# Residue replacements in a minibinder against a Veillonella VRR-NUC domain protein

The target was a VRR-NUC domain protein from Veillonella.

Target sequence: MEWTEKEIEKRLTFNLKKEGCLVYKFISPNNAGVPDRIVIYPGGRVDFIELKTLSGRLSPLQARQIEKLKRIGANVDIVVGLAGADAYLEKVRDAISAARLSETSD

Starting binder sequence: SSEELRKRLEKIAEKMEKLEKKGYKFSEDFVEIFKVLQEAADSPIAKNFLSLAAAMEERLDELLEEMS

The predicted pose of the binder on its target:
Amino acid sequence: MEWTEKEIEKRLTFNLKKEGCLVYKFISPNNAGVPDRIVIYPGGRVDFIELKTLSGRLSPLQARQIEKLKRIGANVDIVVGLAGADAYLEKVRDAISAARLSETSD
Amino acid sequence: SSEELRKRLEKIAEKMEKLEKKGYKFSEDFVEIFKVLQEAADSPIAKNFLSLAAAMEERLDELLEEMS
Repeated sequence: MEWTEKEIEKRLTFNLKKEGCLVYKFISPNNAGVPDRIVIYPGGRVDFIELKTLSGRLSPLQARQIEKLKRIGANVDIVVGLAGADAYLEKVRDAISAARLSETSD
Repeated sequence: SSEELRKRLEKIAEKMEKLEKKGYKFSEDFVEIFKVLQEAADSPIAKNFLSLAAAMEERLDELLEEMS
């Protein structure tokens, strides 16, 4: 069963905020093809993410804008479906844990 | 560096003001991102926000071109 983009967004946003992340909508839907969410981790890592359903596709404009962001060094993820959102969340949890361990080394 | 982010923020603020004078209204999230960048500029993690600031300025340039 395919979740809607809105349902995936709500689940992911809720869980990211529980991890201490800030989550913002960067661009209104249907504007310019840029990734539409910003995730800021505890510690200040910044990700641009584009959420798609399993049947969703990147437009040519979205693909070009993502390529441009990557060229300037931005972290960009394309998050596909519920499984993609859960995998992204695990990556976030792992990154936060790794940063925490680094800070506490003696 | 903090200096690089601060210089970018000055340009962003100027462009946002120009758009507001033309009647453009920024979303709450866009304004909140700007506030986050202002705080980041005074922190040791300022470098992490340079790509976001660059993306914001590019978007503002696109909007200014559309409204010219």

All structures and binding changes described here were computed, and none was confirmed by measurement.

## I33L and R59H

In the starting binder, I33 on helix 2 lay against target Y24, and R59 on helix 3 against target I27. Predicted binding after I33L and R59H was better than that of the starting design, and the mutant became the current lead. L33 kept target Y24 and added F26 and I38, while H59 stayed on target I27. Leucine branches farther from the backbone and probably reached this hydrophobic patch more easily, although neither replacement was tested alone.

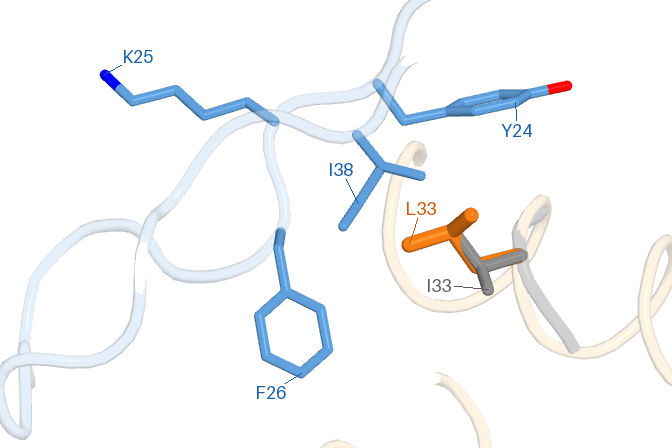
Binder I33L, with the old side chain gray, the new one orange, and target Y24, K25, F26 and I38 blue. Here and below, any dashes link polar atoms that lie close in one sampled model; only those that persist from model to model count as bonds in the text.

## L33V and E58T

Binder L33 touched target Y24, F26 and I38, and binder E58 formed a salt bridge with target K68. With L33V and E58T, the modelled hold on the target was weaker, and the lead stood. V33 lost target I38 and T58 had no lasting partner. These losses apparently outweighed the gains of binder H59, which now hydrogen-bonded to target S28 and touched N31.

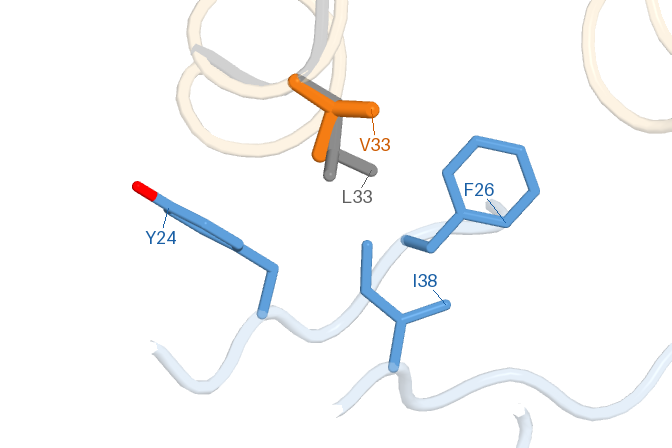
Binder L33V beside target Y24, F26 and I38.

## K7G and S51P

Binder K7, on helix 1, had no stable target contact, whereas S51, on helix 3, rested on target I72 and A74. The K7G and S51P mutant was expected to bind more tightly than the current lead, and both replacements were kept. G7 remained out of contact, and P51 met target G73 and A74. Proline's compact, nonpolar ring may have suited this target loop.

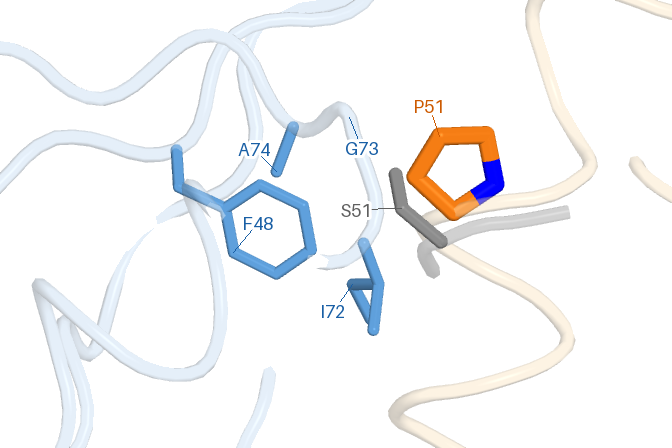
Binder S51P beside target F48, I72, G73 and A74.

## L52H and E62F

On helix 3, binder L52 sat against target I38 and F48, while binder E62 had no regular partner. Judged against the current lead, L52H with E62F conferred greatly diminished predicted binding and was discarded. The mutant could not be placed reliably on the target. A polar histidine between two hydrophobic strand residues was a plausible cause.

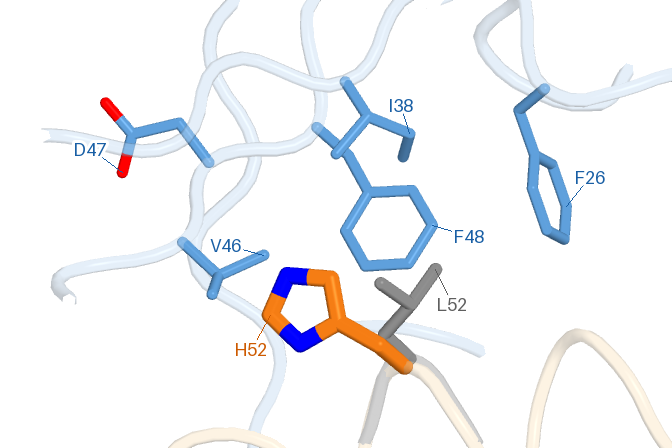
Binder L52H, overlaid on the earlier design's pose, with target F26, I38, V46, D47 and F48.

## N48Q and A55M

On helix 3, binder N48 touched target G44 and hydrogen-bonded to its backbone, and A55 faced target F26 and F48. N48Q and A55M were evaluated together, and the computed call was strongly unfavorable, so neither was kept. Q48 bonded instead to the backbone of target R45, and M55 added target V34 and L69. The extra contacts did not explain the loss; methionine may have crowded the site, or the shifted hydrogen bond may have been poorer.

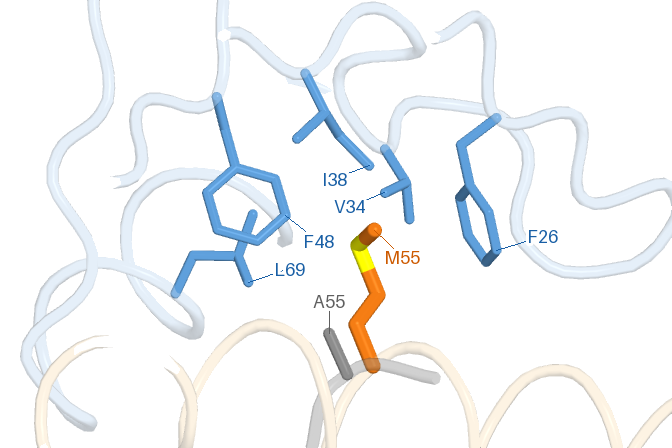
Binder A55M among target F26, V34, I38, F48 and L69.

## L33I, P51S and H59Q

Binder L33 contacted target Y24 and I38, P51 met target G73 and A74, and H59 grazed target I27 and S28. In simulations, the L33I, P51S and H59Q mutant was predicted to bind less favorably than the current lead and was set aside. I33 exchanged target I38 for F26, S51 returned to target I72 and A74, and Q59 met target F26 and N31. Undoing two earlier replacements may have cost more than glutamine offered.

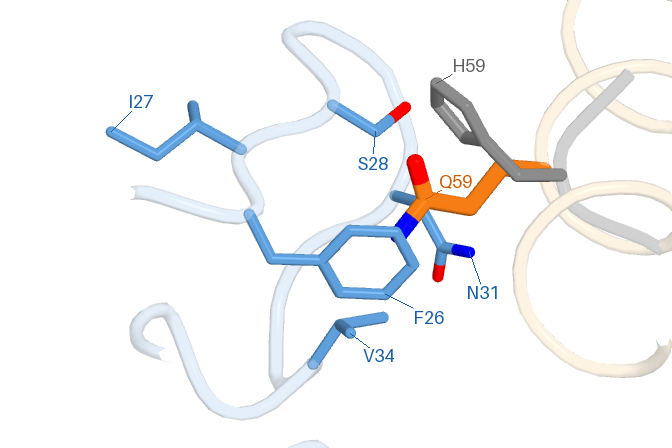
Binder H59Q with target F26, I27, S28, N31 and V34.

## P51W and E58D

Binder P51 adjoined target G73 and A74, and E58 paired with target K68. Predicted binding after P51W and E58D was far worse than that of the current lead, which was retained. No dependable complex emerged. Tryptophan may have been too bulky for the loop, and aspartate too short for the salt bridge.

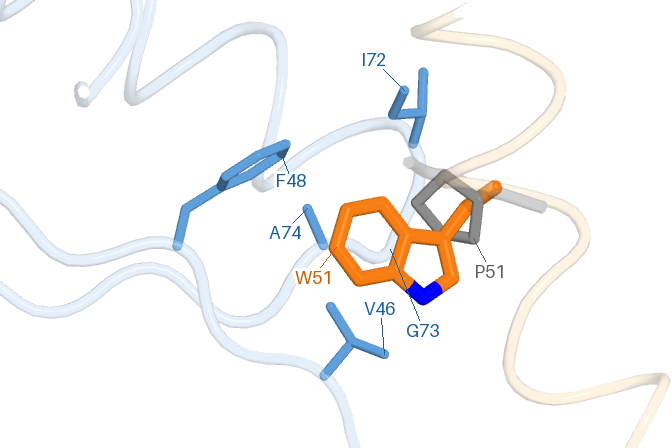
Binder P51W with target V46, F48, I72, G73 and A74.

## F30Y and E32S

On helix 2, binder F30 brushed target F26, and E32 lay along target Y24. With F30Y and E32S, the modelled hold was much weaker, and both were dropped. The binding position was uncertain, but serine may have covered too little of the target's tyrosine ring, or the new hydroxyl at position 30 may have disturbed the binder's own packing.

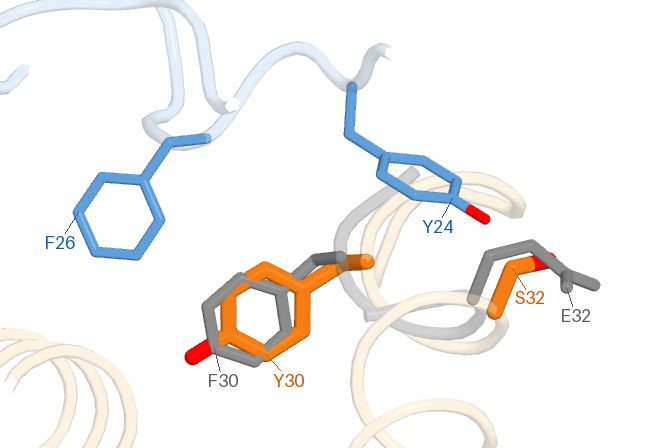
Binder F30Y and E32S, overlaid on the earlier design's pose, with target Y24 and F26.

## E32F, L33V and V36Y

Binder E32, L33 and V36 all met target Y24 from helix 2, and L33 also reached target I38. The E32F, L33V and V36Y mutant was expected to bind far less tightly than the current lead and was rejected. Its contacts could not be assigned. Two new aromatic rings probably crowded target Y24, while valine shortened the reach of position 33.

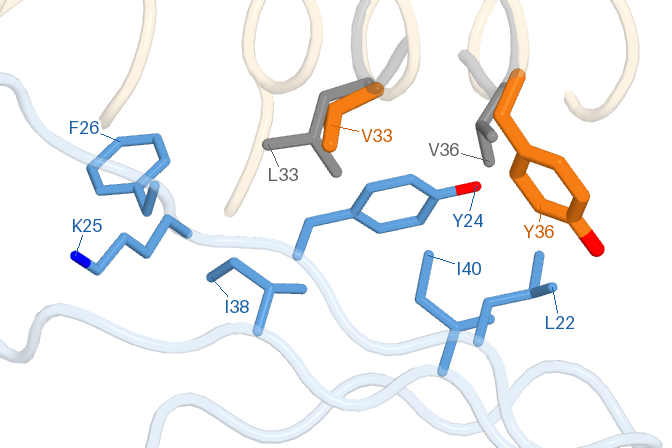
Binder L33V and V36Y, overlaid on the earlier design's pose, with target L22, Y24, K25, F26, I38 and I40.

## E32W and L33M

Binder E32 and L33 shared target Y24, with L33 extending to target I38. Against the current lead, E32W with L33M conferred sharply reduced predicted binding and was not adopted. No trustworthy arrangement was found. A large ring at position 32 was again suspect, although methionine could also have contributed.

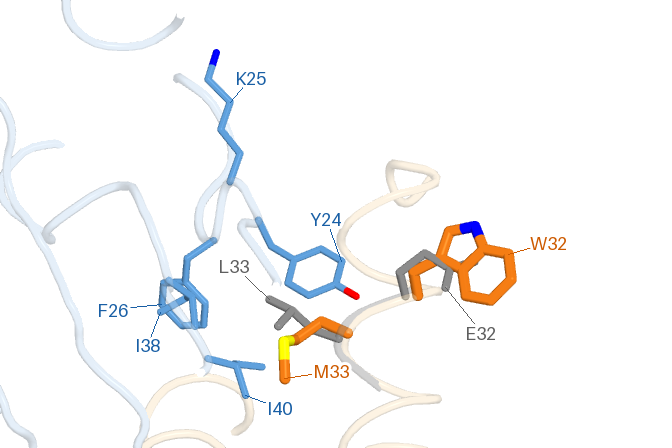
Binder L33M and E32W, overlaid on the earlier design's pose, with target Y24, K25, F26, I38 and I40.

## F30E, F49V and L52W

Binder F30 skimmed target F26, while on helix 3, F49 covered target I40 and V46, and L52 covered target I38 and F48. The computed call on F30E, F49V and L52W was strongly unfavorable, leaving the lead unchanged. The mutant had no convincing placement. It put a charge at a nonpolar position and resized two hydrophobic side chains, any of which could have spoiled the fit.

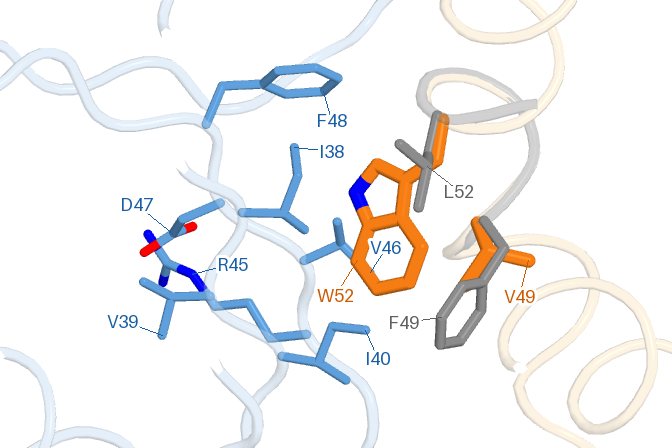
Binder L52W and F49V, overlaid on the earlier design's pose, with target I38, V39, I40, R45, V46, D47 and F48.

## L33I and H59R

Binder L33 lay on target Y24 and I38, and H59 lightly touched target I27 and S28; L33I and H59R restored the starting residues. In simulations, this mutant was predicted to bind less favorably than the current lead and was not kept. R59 hydrogen-bonded to target S28, but I33 touched only target Y24, supporting the inference that reaching target I38 mattered.

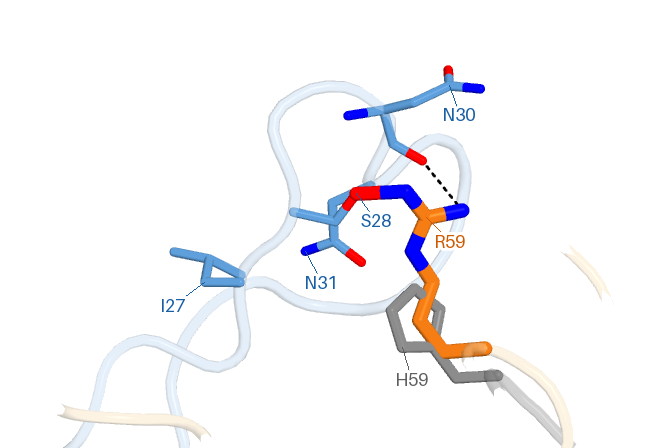
Binder H59R beside target I27, S28, N30 and N31.

## I45V and E62A

Binder I45, in a loop, grazed target G43 and G44, and E62 had no persistent contact. Predicted binding after I45V and E62A was better than that of the current lead, and both were carried forward. V45 grazed the same glycines and A62 had no partner, so the contacts did not explain the gain.

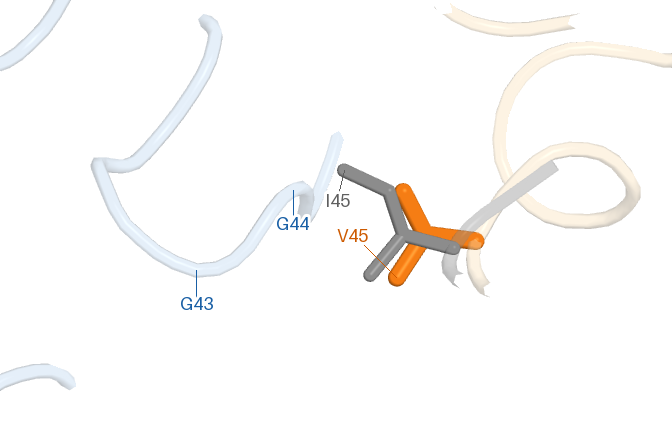
Binder I45V near target G43 and G44.

## M56V and E58K

On helix 3, binder M56 rested on target F26, and E58 paired with target K68. With M56V and E58K, the modelled hold was much weaker, and the mutant was discarded. V56 kept target F26. K58 hydrogen-bonded to target Q65 but lay near target K68, probably turning attraction into repulsion. Binder D29, F30 and L33 also lost their packing against target Y24, F26 and I38, respectively.

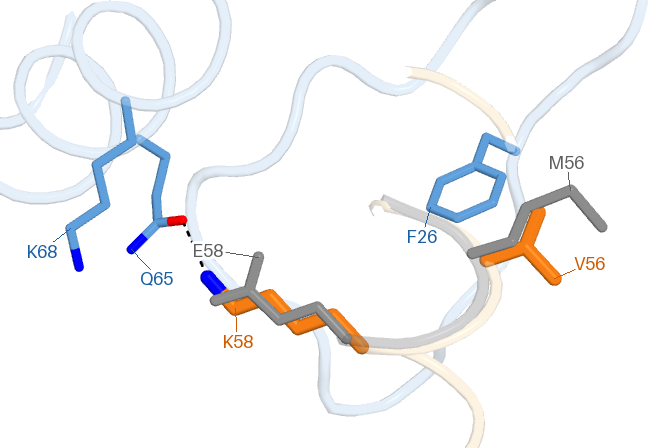
Binder E58K and M56V with target F26, Q65 and K68.

## D29G, F49M and L52F

Binder D29, on helix 2, touched target Y24 and hydrogen-bonded to the backbone of target K25. Binder F49 and L52 together covered target I38, I40, V46 and F48. The D29G, F49M and L52F mutant was expected to bind far less tightly than the current lead, which stood. Its position on the target was unresolved. Glycine removed a hydrogen-bonding side chain and may have loosened the helix, while the other replacements may have mismatched the hydrophobic surface.

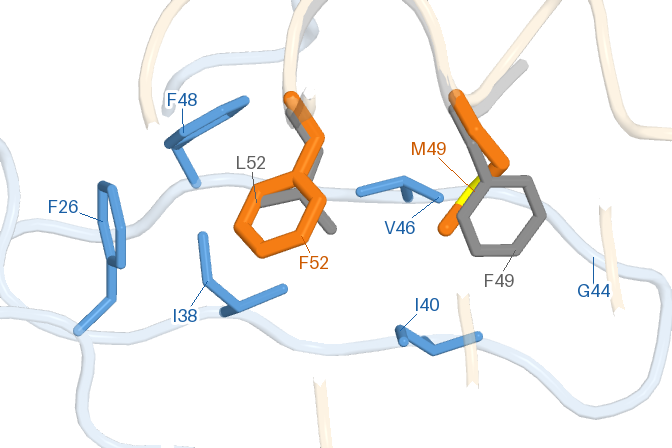
Binder L52F and F49M, overlaid on the earlier design's pose, with target F26, I38, I40, G44, V46 and F48.

## S27D, A55V and E66M

Binder S27, in a loop, had no stable partner, A55 faced target F26 and F48, and E66, on helix 3, brushed target N30. Judged against the current lead, S27D, A55V and E66M conferred improved predicted binding, and all were kept. V55 added target L69, whereas D27 and M66 gained no contacts. Binder A62 now met target N30, and M56 left target F26. Valine may have filled space that alanine left open and methionine overfilled, though its effect was not isolated.

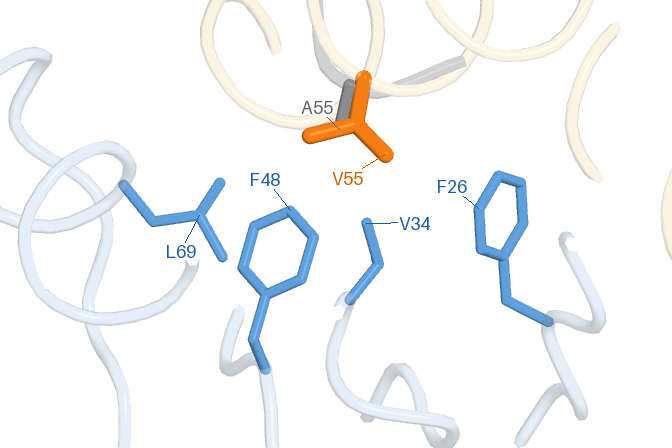
Binder A55V among target F26, V34, F48 and L69.

## F49I and L52F

Binder F49 lay on target I40 and V46, and L52 on target I38 and F48. F49I and L52F were evaluated together, and the computed call was strongly unfavorable, so both were rejected. No reliable complex was obtained. Since both side chains stayed hydrophobic, shape probably mattered here as well.

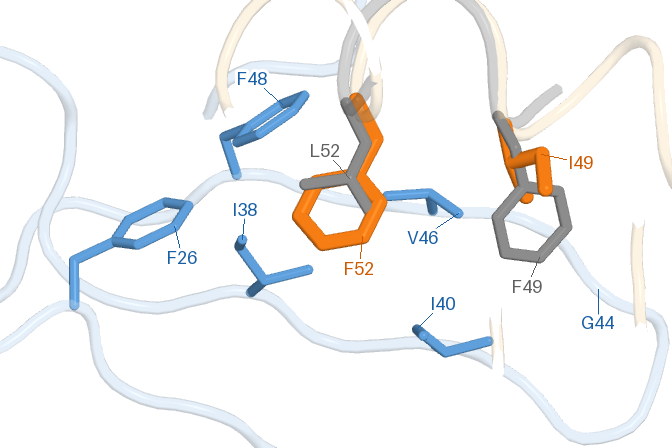
Binder L52F and F49I with target F26, I38, I40, G44, V46 and F48.

## The final design: K7G, S27D, I33L, I45V, S51P, A55V, R59H, E62A and E66M

The best design carried these nine replacements. It had a confidently modelled interface and was predicted to bind far better than the starting binder.

Final binder sequence: SSEELRGRLEKIAEKMEKLEKKGYKFDEDFVELFKVLQEAADSPVAKNFLPLAAVMEEHLDALLEMMS

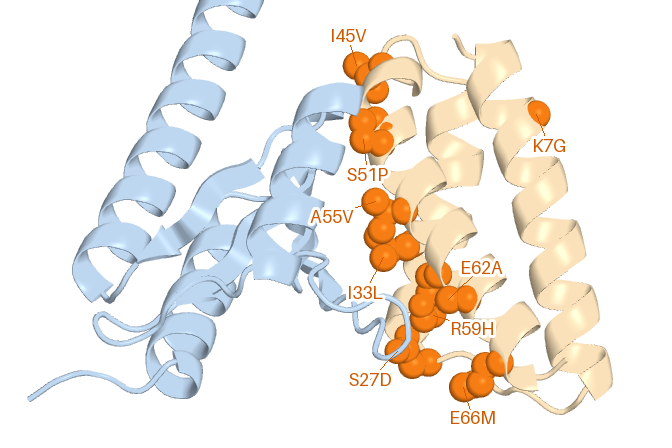
The final complex, with the target pale blue, the binder pale orange, and side chains that differ from the start as orange spheres.

The predictions favored closely fitted hydrophobic side chains over the target's strands: binder L33 on target Y24 and I38, F49 on target I40 and V46, L52 on target I38 and F48, and V55 on target F26, F48 and L69. Binder D29, E32 and V36 surrounded target Y24, F30 met target F26, and a compact P51 lay by target I72 and A74. The favored polar contacts were hydrogen bonds from binder D29 and N48 to the target backbone at K25 and G44, another from H59 to target S28, and a salt bridge from E58 to target K68.

The predictions disfavored mutants with aromatic replacements at binder positions 32, 36, 51 or 52, β-branched residues at 33, methionine at 55, or the loss of F30, F49 or E58. Because replacements always came in groups, each single-position preference remained an inference.